# Editing a nanobody against a DUF3461 family protein

Target, a DUF3461 family protein from a Gammaproteobacteria bacterium: MKKYPRLDEMGVNNPQEIEKFLIYTTDNFDILRIIYERKKGSLLPVSKNYKFPRIKKSVMVDSGTRQTEVIFESAPAFREALSELEQLKAARDQGADLSELITEEVRLLEEDVALRIEYIKSLIKKVK

Starting nanobody, numbered sequentially along its chain: EVQLVESGGGLVQAGGSLRLSCVASGITIKSAGMAWYRQPPGNERDWVATIWGKSIDYADSVKGRFTVSRDNAKNTLYLQMNSLEPEDTATYYCWDMYEDIWGQGTLVTVSS

Predicted complex (target, then binder):
Amino acid sequence: MKKYPRLDEMGVNNPQEIEKFLIYTTDNFDILRIIYERKKGSLLPVSKNYKFPRIKKSVMVDSGTRQTEVIFESAPAFREALSELEQLKAARDQGADLSELITEEVRLLEEDVALRIEYIKSLIKKVK
Amino acid sequence: EVQLVESGGGLVQAGGSLRLSCVASGITIKSAGMAWYRQPPGNERDWVATIWGKSIDYADSVKGRFTVSRDNAKNTLYLQMNSLEPEDTATYYCWDMYEDIWGQGTLVTVSS
């Protein structure tokens, strides 16, 4: 059975190997970074970015002046992918005691800081 | 290597229709998230529509007038544009979301 149909459509064939995911949002895109469990002997985990276009909407914020405002919403495809990733995380949390969960969250936070710095550096290169 | 080639652009009168094609190579379009963007003269690229699996999303400005489809046998993404308006004048691009690649673009000009 395909327990994670959206992830499957994205080409994520091994959802059980996902260690964590990160989300970066701009006006035009939601960027989902999937980080896989580090293989024994590897210095860095394998990761892949997925860009999801956001839906641009004009909404009236003042009917008296007919002022409108542009807002951006996440695409259904992104919300479905995020929902499946949250299901995967929840299933794993059910199988672990609290001490193990806390220890793992500290480790993931340390990795998250490093990966966010790497991403920011990549954006800086694109400005040049 | 992944390549995307758009075609089908041209000059059309307001109220008319055009069908754009995006032929992909190096990927299987059925498995890809794909999008259409357009760049009006002198402006930034603007999102038009996205197809991902069975889901299709449209920008409000084109909803009801534009339709995205694909032909998996031809590995081709289509944009059917109806009830065209002068504001639809732009270079239209297809985009592969996962490989982050763009086609070369095809110009659509809508005259009043």

All structures and binding effects here are computed rather than measured.

## The three binding loops

Problem: Is Y98->S, in CDR3, expected to increase the binder's affinity for the target?

Solution: No; no change is expected. Neither version is placed reliably on the target, so no contacts explain this. The starting design remains the parent, the best design so far and the basis for the next mutant.

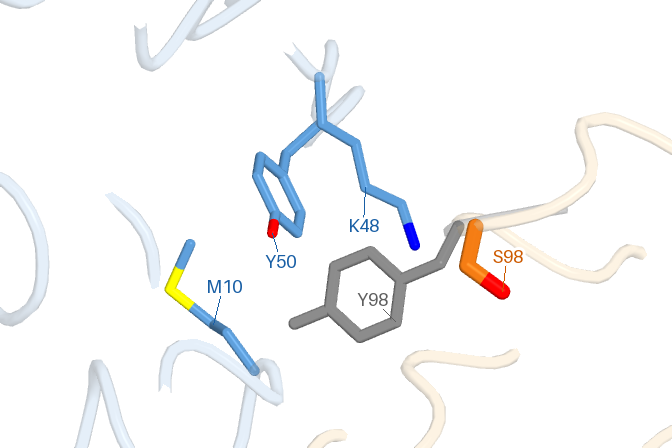
Y98->S near target M10, K48 and Y50, with the old side chain gray, the new one orange and target residues blue. In every panel, a dashed line is a polar contact in that particular model; the discussion ignores those that don't recur across predictions.

Problem: Is the S31->K + S55->F + D57->E mutant predicted to bind more strongly than the parent?

Solution: Yes, more strongly, and it becomes the parent. A well-defined pose appears. In CDR2, F55 lies against target helix residues P76, A77 and E80, while E57 meets target I55 and P76. In CDR1, K31 only grazes target D8 and E9. The ring plausibly covers surface that serine could not, but no single edit can take the credit.

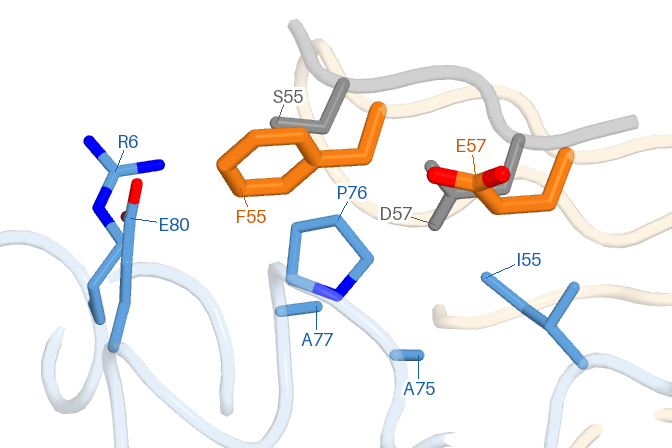
S55->F + D57->E beside target I55, P76, A77 and E80.

Problem: Any predicted binding penalty from Y98->P + D100->E?

Solution: Yes, a penalty. In the parent's CDR3, Y98 rests on target M10 and Y50, and D100 forms a salt bridge with target K51. The mutant has no reliable pose; losing the ring, lengthening the acid or both could be responsible.

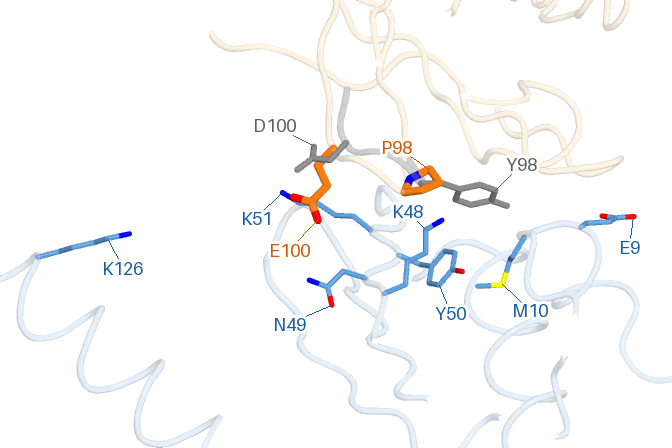
Y98->P + D100->E near target M10, Y50 and K51.

Problem: Imagine a binder that differs from the parent only by Y98->E. How would its affinity compare?

Solution: It is predicted to be lower, and the pose becomes uncertain. A carboxylate may be a poor substitute for the ring against target M10 and Y50.

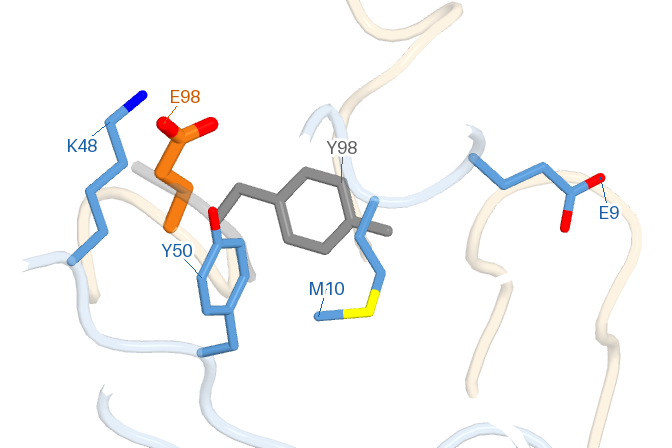
Y98->E near target E9, M10, K48 and Y50.

## Around target M10, F52 and A77

Problem: Is W52->F + M97->V + Y98->R expected to increase affinity?

Solution: No; a large decrease is expected. The parent's W52 contacts target M10, F52 and A77, its M97 contacts target F52 and P53, and its Y98 contacts target M10 and Y50. All three packing residues change at once, and without a dependable pose the blame cannot be divided.

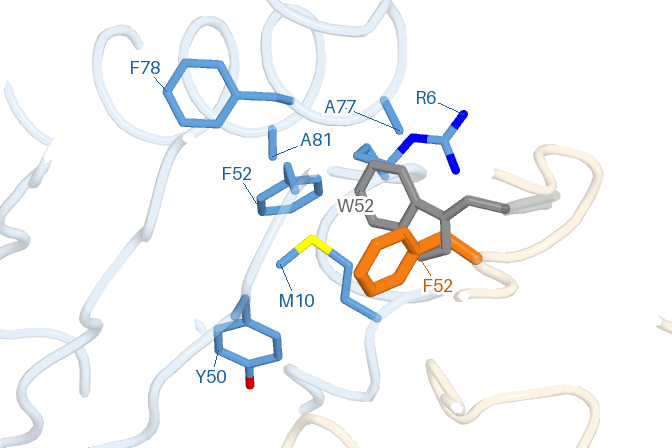
W52->F among target M10, F52 and A77.

Problem: Is the W52->V mutant predicted to be a stronger binder than the parent?

Solution: Yes, far stronger, and it becomes the parent. Of tryptophan's partners, valine keeps only target A77, while binder Y98 gains contact with target F52. Perhaps the bulky indole in CDR2 kept the neighbouring loop from settling in. A side chain that touches more does not necessarily fit better.

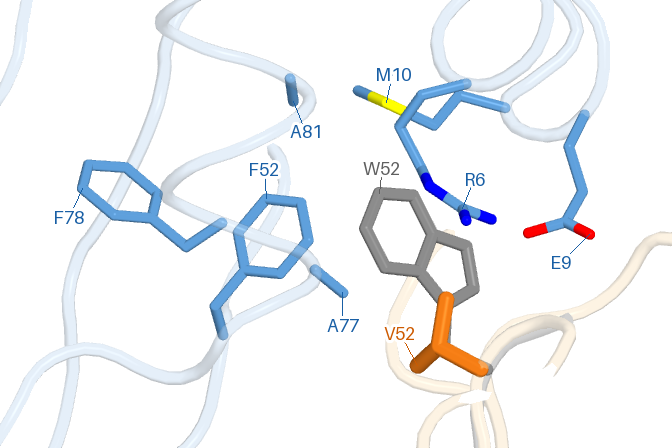
W52->V among target M10, F52 and A77.

## Along the target's strands and neighbouring helices

Problem: Any predicted binding penalty from E99->Y?

Solution: None, and no bonus either, so the parent stays. E99's salt bridge to target K48 disappears, and tyrosine finds no lasting partner. Binder V52 gains target R6, while framework W47 loses target P53. The bridge appears dispensable.

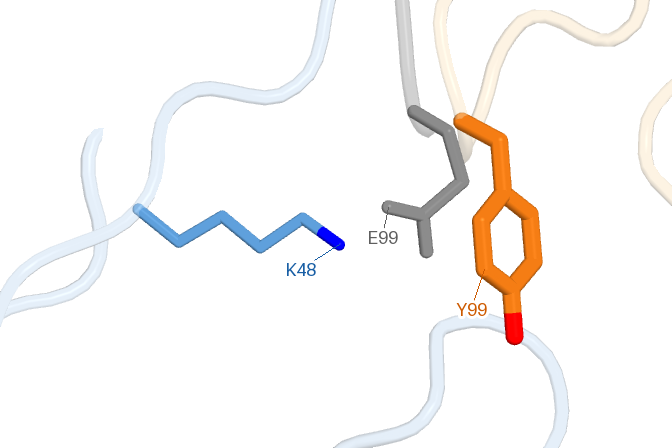
E99->Y near target K48.

Problem: Suppose the only edit is E57->W. How would affinity compare with the parent's?

Solution: It is predicted to be far lower. E57 fits against target I55 and P76, whereas the mutant cannot be placed with confidence. The space between strand and helix may be too tight for tryptophan.

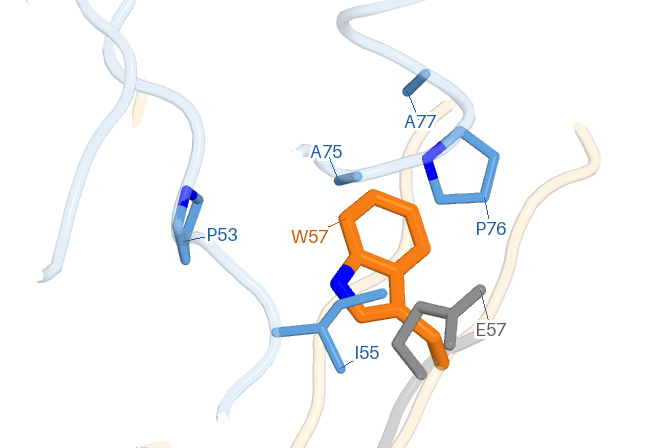
E57->W near target P53, I55 and P76.

Problem: Should we expect G53->L + M97->D to increase affinity?

Solution: No; expect a steep decrease, with no trustworthy pose. The parent's G53 brushes target R6 and E9, where leucine might crowd the loop. Aspartate puts a charge where M97 met the nonpolar target F52 and P53. Either edit could do the harm.

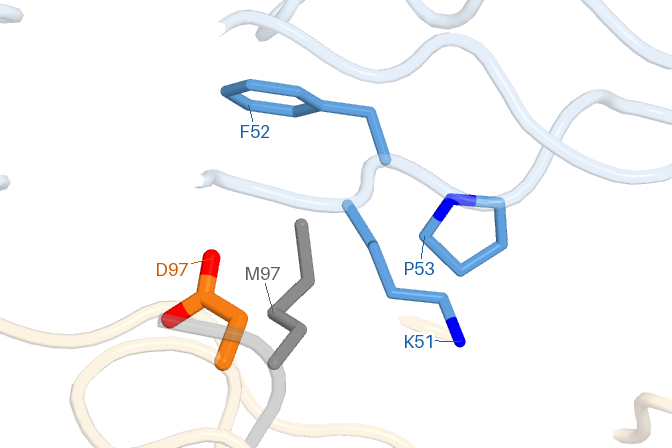
M97->D laid onto the parent's pose, near target K51, F52 and P53.

Problem: Is the E57->L + Y98->N + D100->E mutant a stronger binder than the parent?

Solution: No, it is predicted to be much weaker. The edits replace the binder's partners for target I55 and P76 (E57), for M10, Y50 and F52 (Y98) and, marginally, for K51 (D100). The new pose is too uncertain to show which matters.

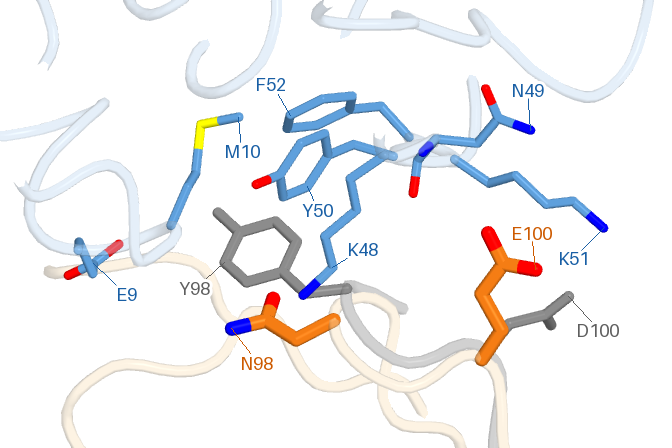
Y98->N + D100->E laid onto the parent's pose, near target M10, Y50, K51 and F52.

Problem: Any binding penalty from D100->G?

Solution: Yes, a large predicted penalty. D100 only skims target K51 in this parent, and glycine has no stable contact, which hardly explains such a drop. Other contacts shift too: binder M97 trades target P53 for K51, Y98 leaves target F52, and D60 loses its hydrogen bond to the target S58 backbone. Glycine may loosen CDR3, or the negative charge may matter even at a distance.

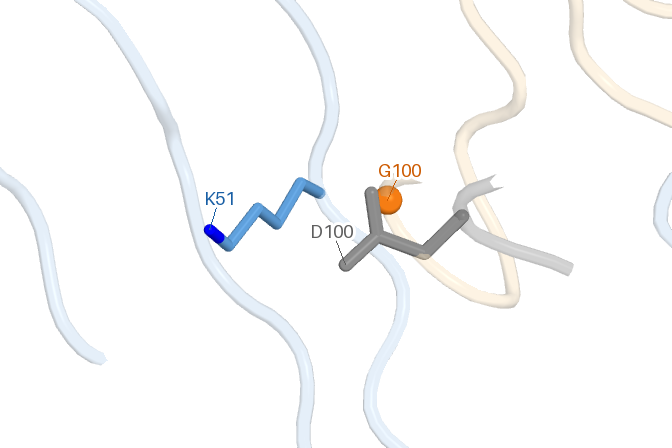
D100->G near target K51.

Problem: Picture the parent with F55->M + E57->D + Y98->N. How would its affinity compare?

Solution: It is predicted to be comparable, so the parent stays. M55 and D57 keep their predecessors' contacts, and M55 adds target R6. N98 retains only target Y50, but binder K31 gains hydrogen bonds to target G11 and N13. Gains and losses may cancel.

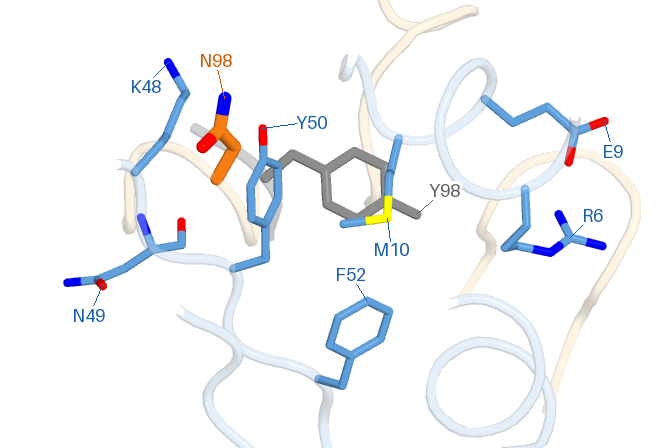
Y98->N near target M10, Y50 and F52.

Problem: With V52 now in the parent, is Y98->E expected to increase affinity?

Solution: No; a decrease is again expected. E98 forms a salt bridge with target K48 but abandons target M10, Y50 and F52. The charge seems to draw the side chain off that patch, and the bridge does not repay the loss.

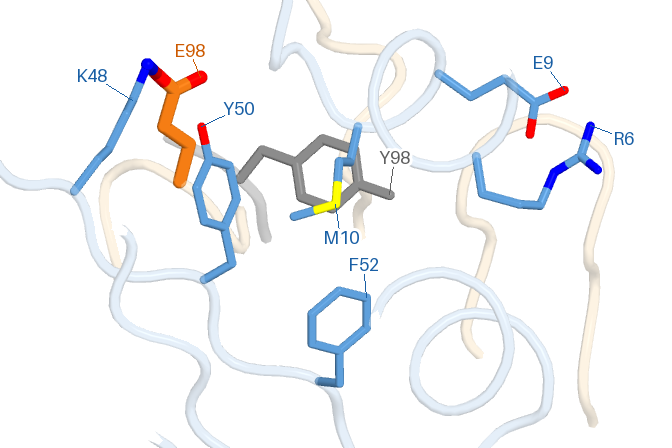
Y98->E near target M10, K48, Y50 and F52.

## The target's P76 helix and Y50 strand

Problem: Is the F55->Y mutant predicted to bind more strongly than the parent?

Solution: No, about equally, and it is not kept. Tyrosine preserves the packing against target P76, A77 and E80 and adds a hydrogen bond to E80. That bond may merely replace ones made with water.

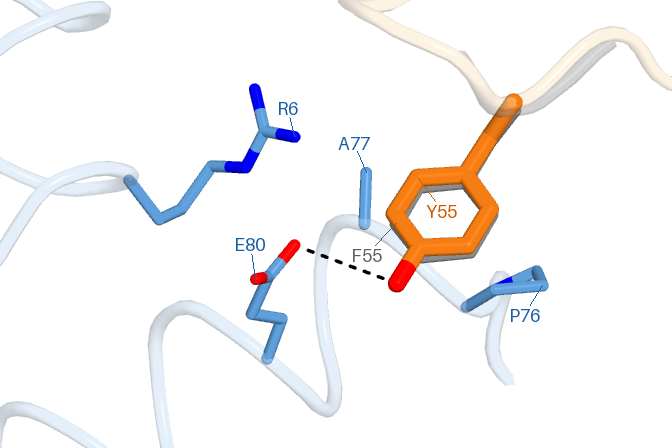
F55->Y beside target P76, A77 and E80.

Problem: Any predicted binding penalty from K31->R + M97->Q?

Solution: None, nor any bonus, so the parent stands. K31's salt bridge to target D8 gives way to faint contact with target E9 and G11. Q97 swaps packing against target F52 and P53 for a hydrogen bond to the target K51 backbone, and binder Y98 shifts from target M10 and F52 toward K48. The new contacts may offset the lost ones.

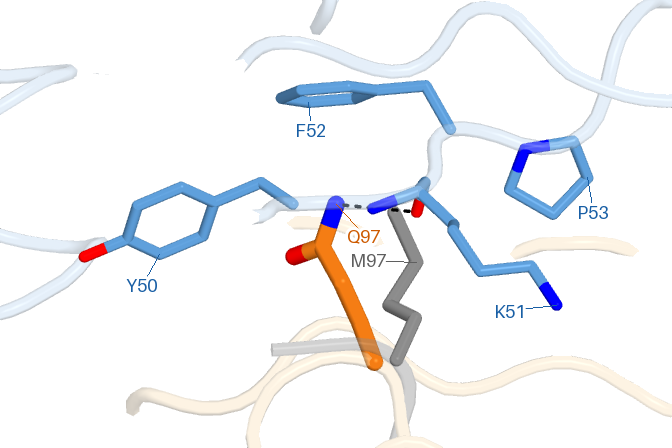
M97->Q beside target K51, F52 and P53.

Problem: Imagine changing only F55->L. How would affinity compare?

Solution: It is predicted to be roughly unchanged, and the parent keeps F55. Leucine still covers target P76 and A77, though it loses E80. Nonpolar contact seems to suffice here, with or without a ring.

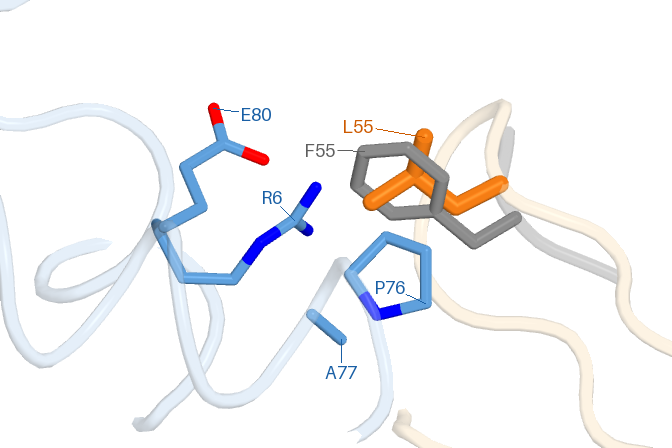
F55->L beside target P76, A77 and E80.

Problem: Is T50->S + Y98->P expected to increase affinity?

Solution: No; no change is expected, and neither edit is kept. Binder residue 50 grazes target P53 either way. Proline gives up Y98's packing for light contact with target K48, N49 and Y50, while binder K31 gains hydrogen bonds to target G11 and N13, perhaps in compensation.

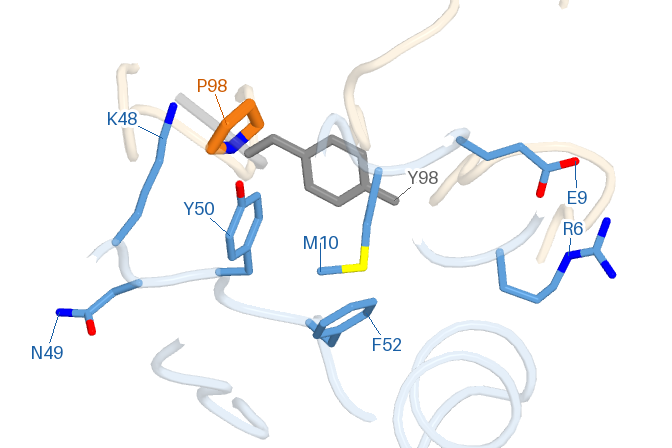
Y98->P near target K48, N49 and Y50.

## CDR3 and CDR1

Problem: Is the Y98->Q mutant predicted to be a stronger binder than the parent?

Solution: Yes, stronger, and it becomes the parent. Q98 leaves target M10 and F52 but both rests against and hydrogen-bonds to target Y50. In CDR1, K31 and A32 gain backbone-to-backbone hydrogen bonds with target G11 and E9, respectively, though some contacts elsewhere are lost. Glutamine is shaped much like glutamate, which suggests that charge was the trouble with E98.

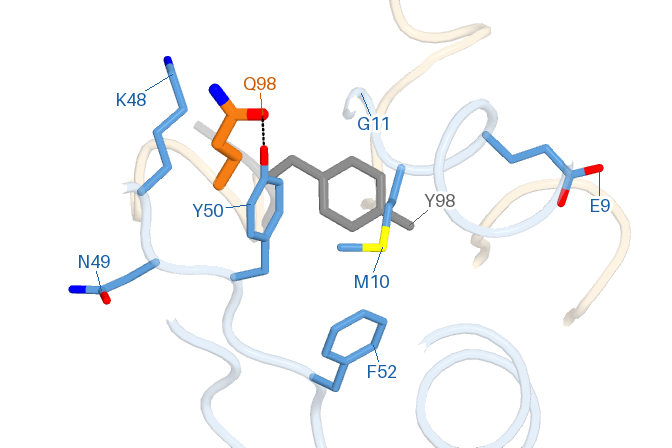
Y98->Q near target E9, M10, G11 and Y50.

Problem: Any predicted binding penalty from M34->L + E99->Y?

Solution: None; it is a bonus, and both edits are kept. Neither position holds a steady target contact before or after, so contacts do not explain the gain. E99->Y alone was neutral in an earlier parent, which hints at L34 without isolating it.

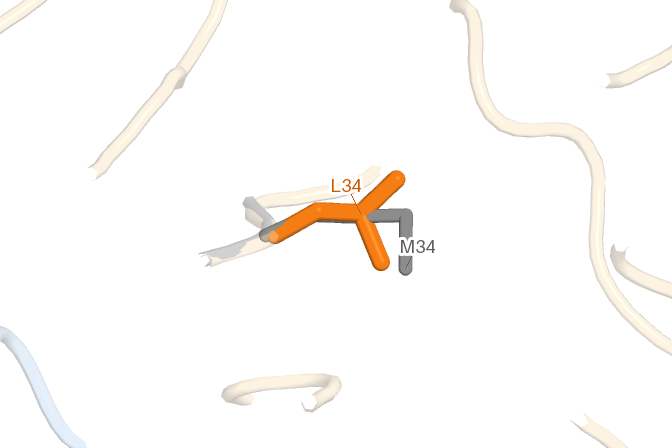
M34->L, with no target residue close enough to be drawn.

## The whole interface

The best design carries S31->K + M34->L + W52->V + S55->F + D57->E + Y98->Q + E99->Y. It has a confidently modelled interface and is predicted to bind far better than the start.

Its sequence: EVQLVESGGGLVQAGGSLRLSCVASGITIKKAGLAWYRQPPGNERDWVATIVGKFIEYADSVKGRFTVSRDNAKNTLYLQMNSLEPEDTATYYCWDMQYDIWGQGTLVTVSS

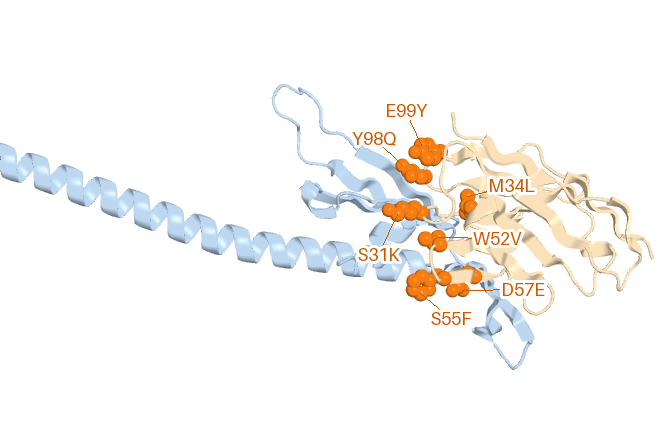
The final complex, with the target pale blue, the binder pale orange and side chains that differ from the start as orange spheres.

What does this target want from a binder? In CDR2, the predictions favor a compact nonpolar residue at 52, with valine against target M10 and A77 faring far better than tryptophan. At 55 they favor a side chain that covers target P76 and A77, where phenylalanine, tyrosine and leucine serve about equally. At 57, glutamate fits against target I55 and P76, and aspartate is tolerated alongside other edits.

Along the target's strands, they favor neutral glutamine at binder 98 against target Y50, and aspartate at 100 paired with target K51. Binder M97 lies against target K51 and F52 and bonds to the K51 backbone. Binder W47 and W95 both cover target P53, though neither is tested by an edit.

In CDR1, the favored design bonds through its backbone to target E9 and G11, while K31 reaches target D8 and N13. L34 and Y99 help as a pair, for reasons the contacts leave open.

The predictions disfavor tryptophan at binder 52 or 57, glutamate at 98 and glycine at 100. Aspartate at 97 and glutamate at 100 are suspect, but appear only in combined edits. An added salt bridge or hydrogen bond does not by itself ensure better predicted binding.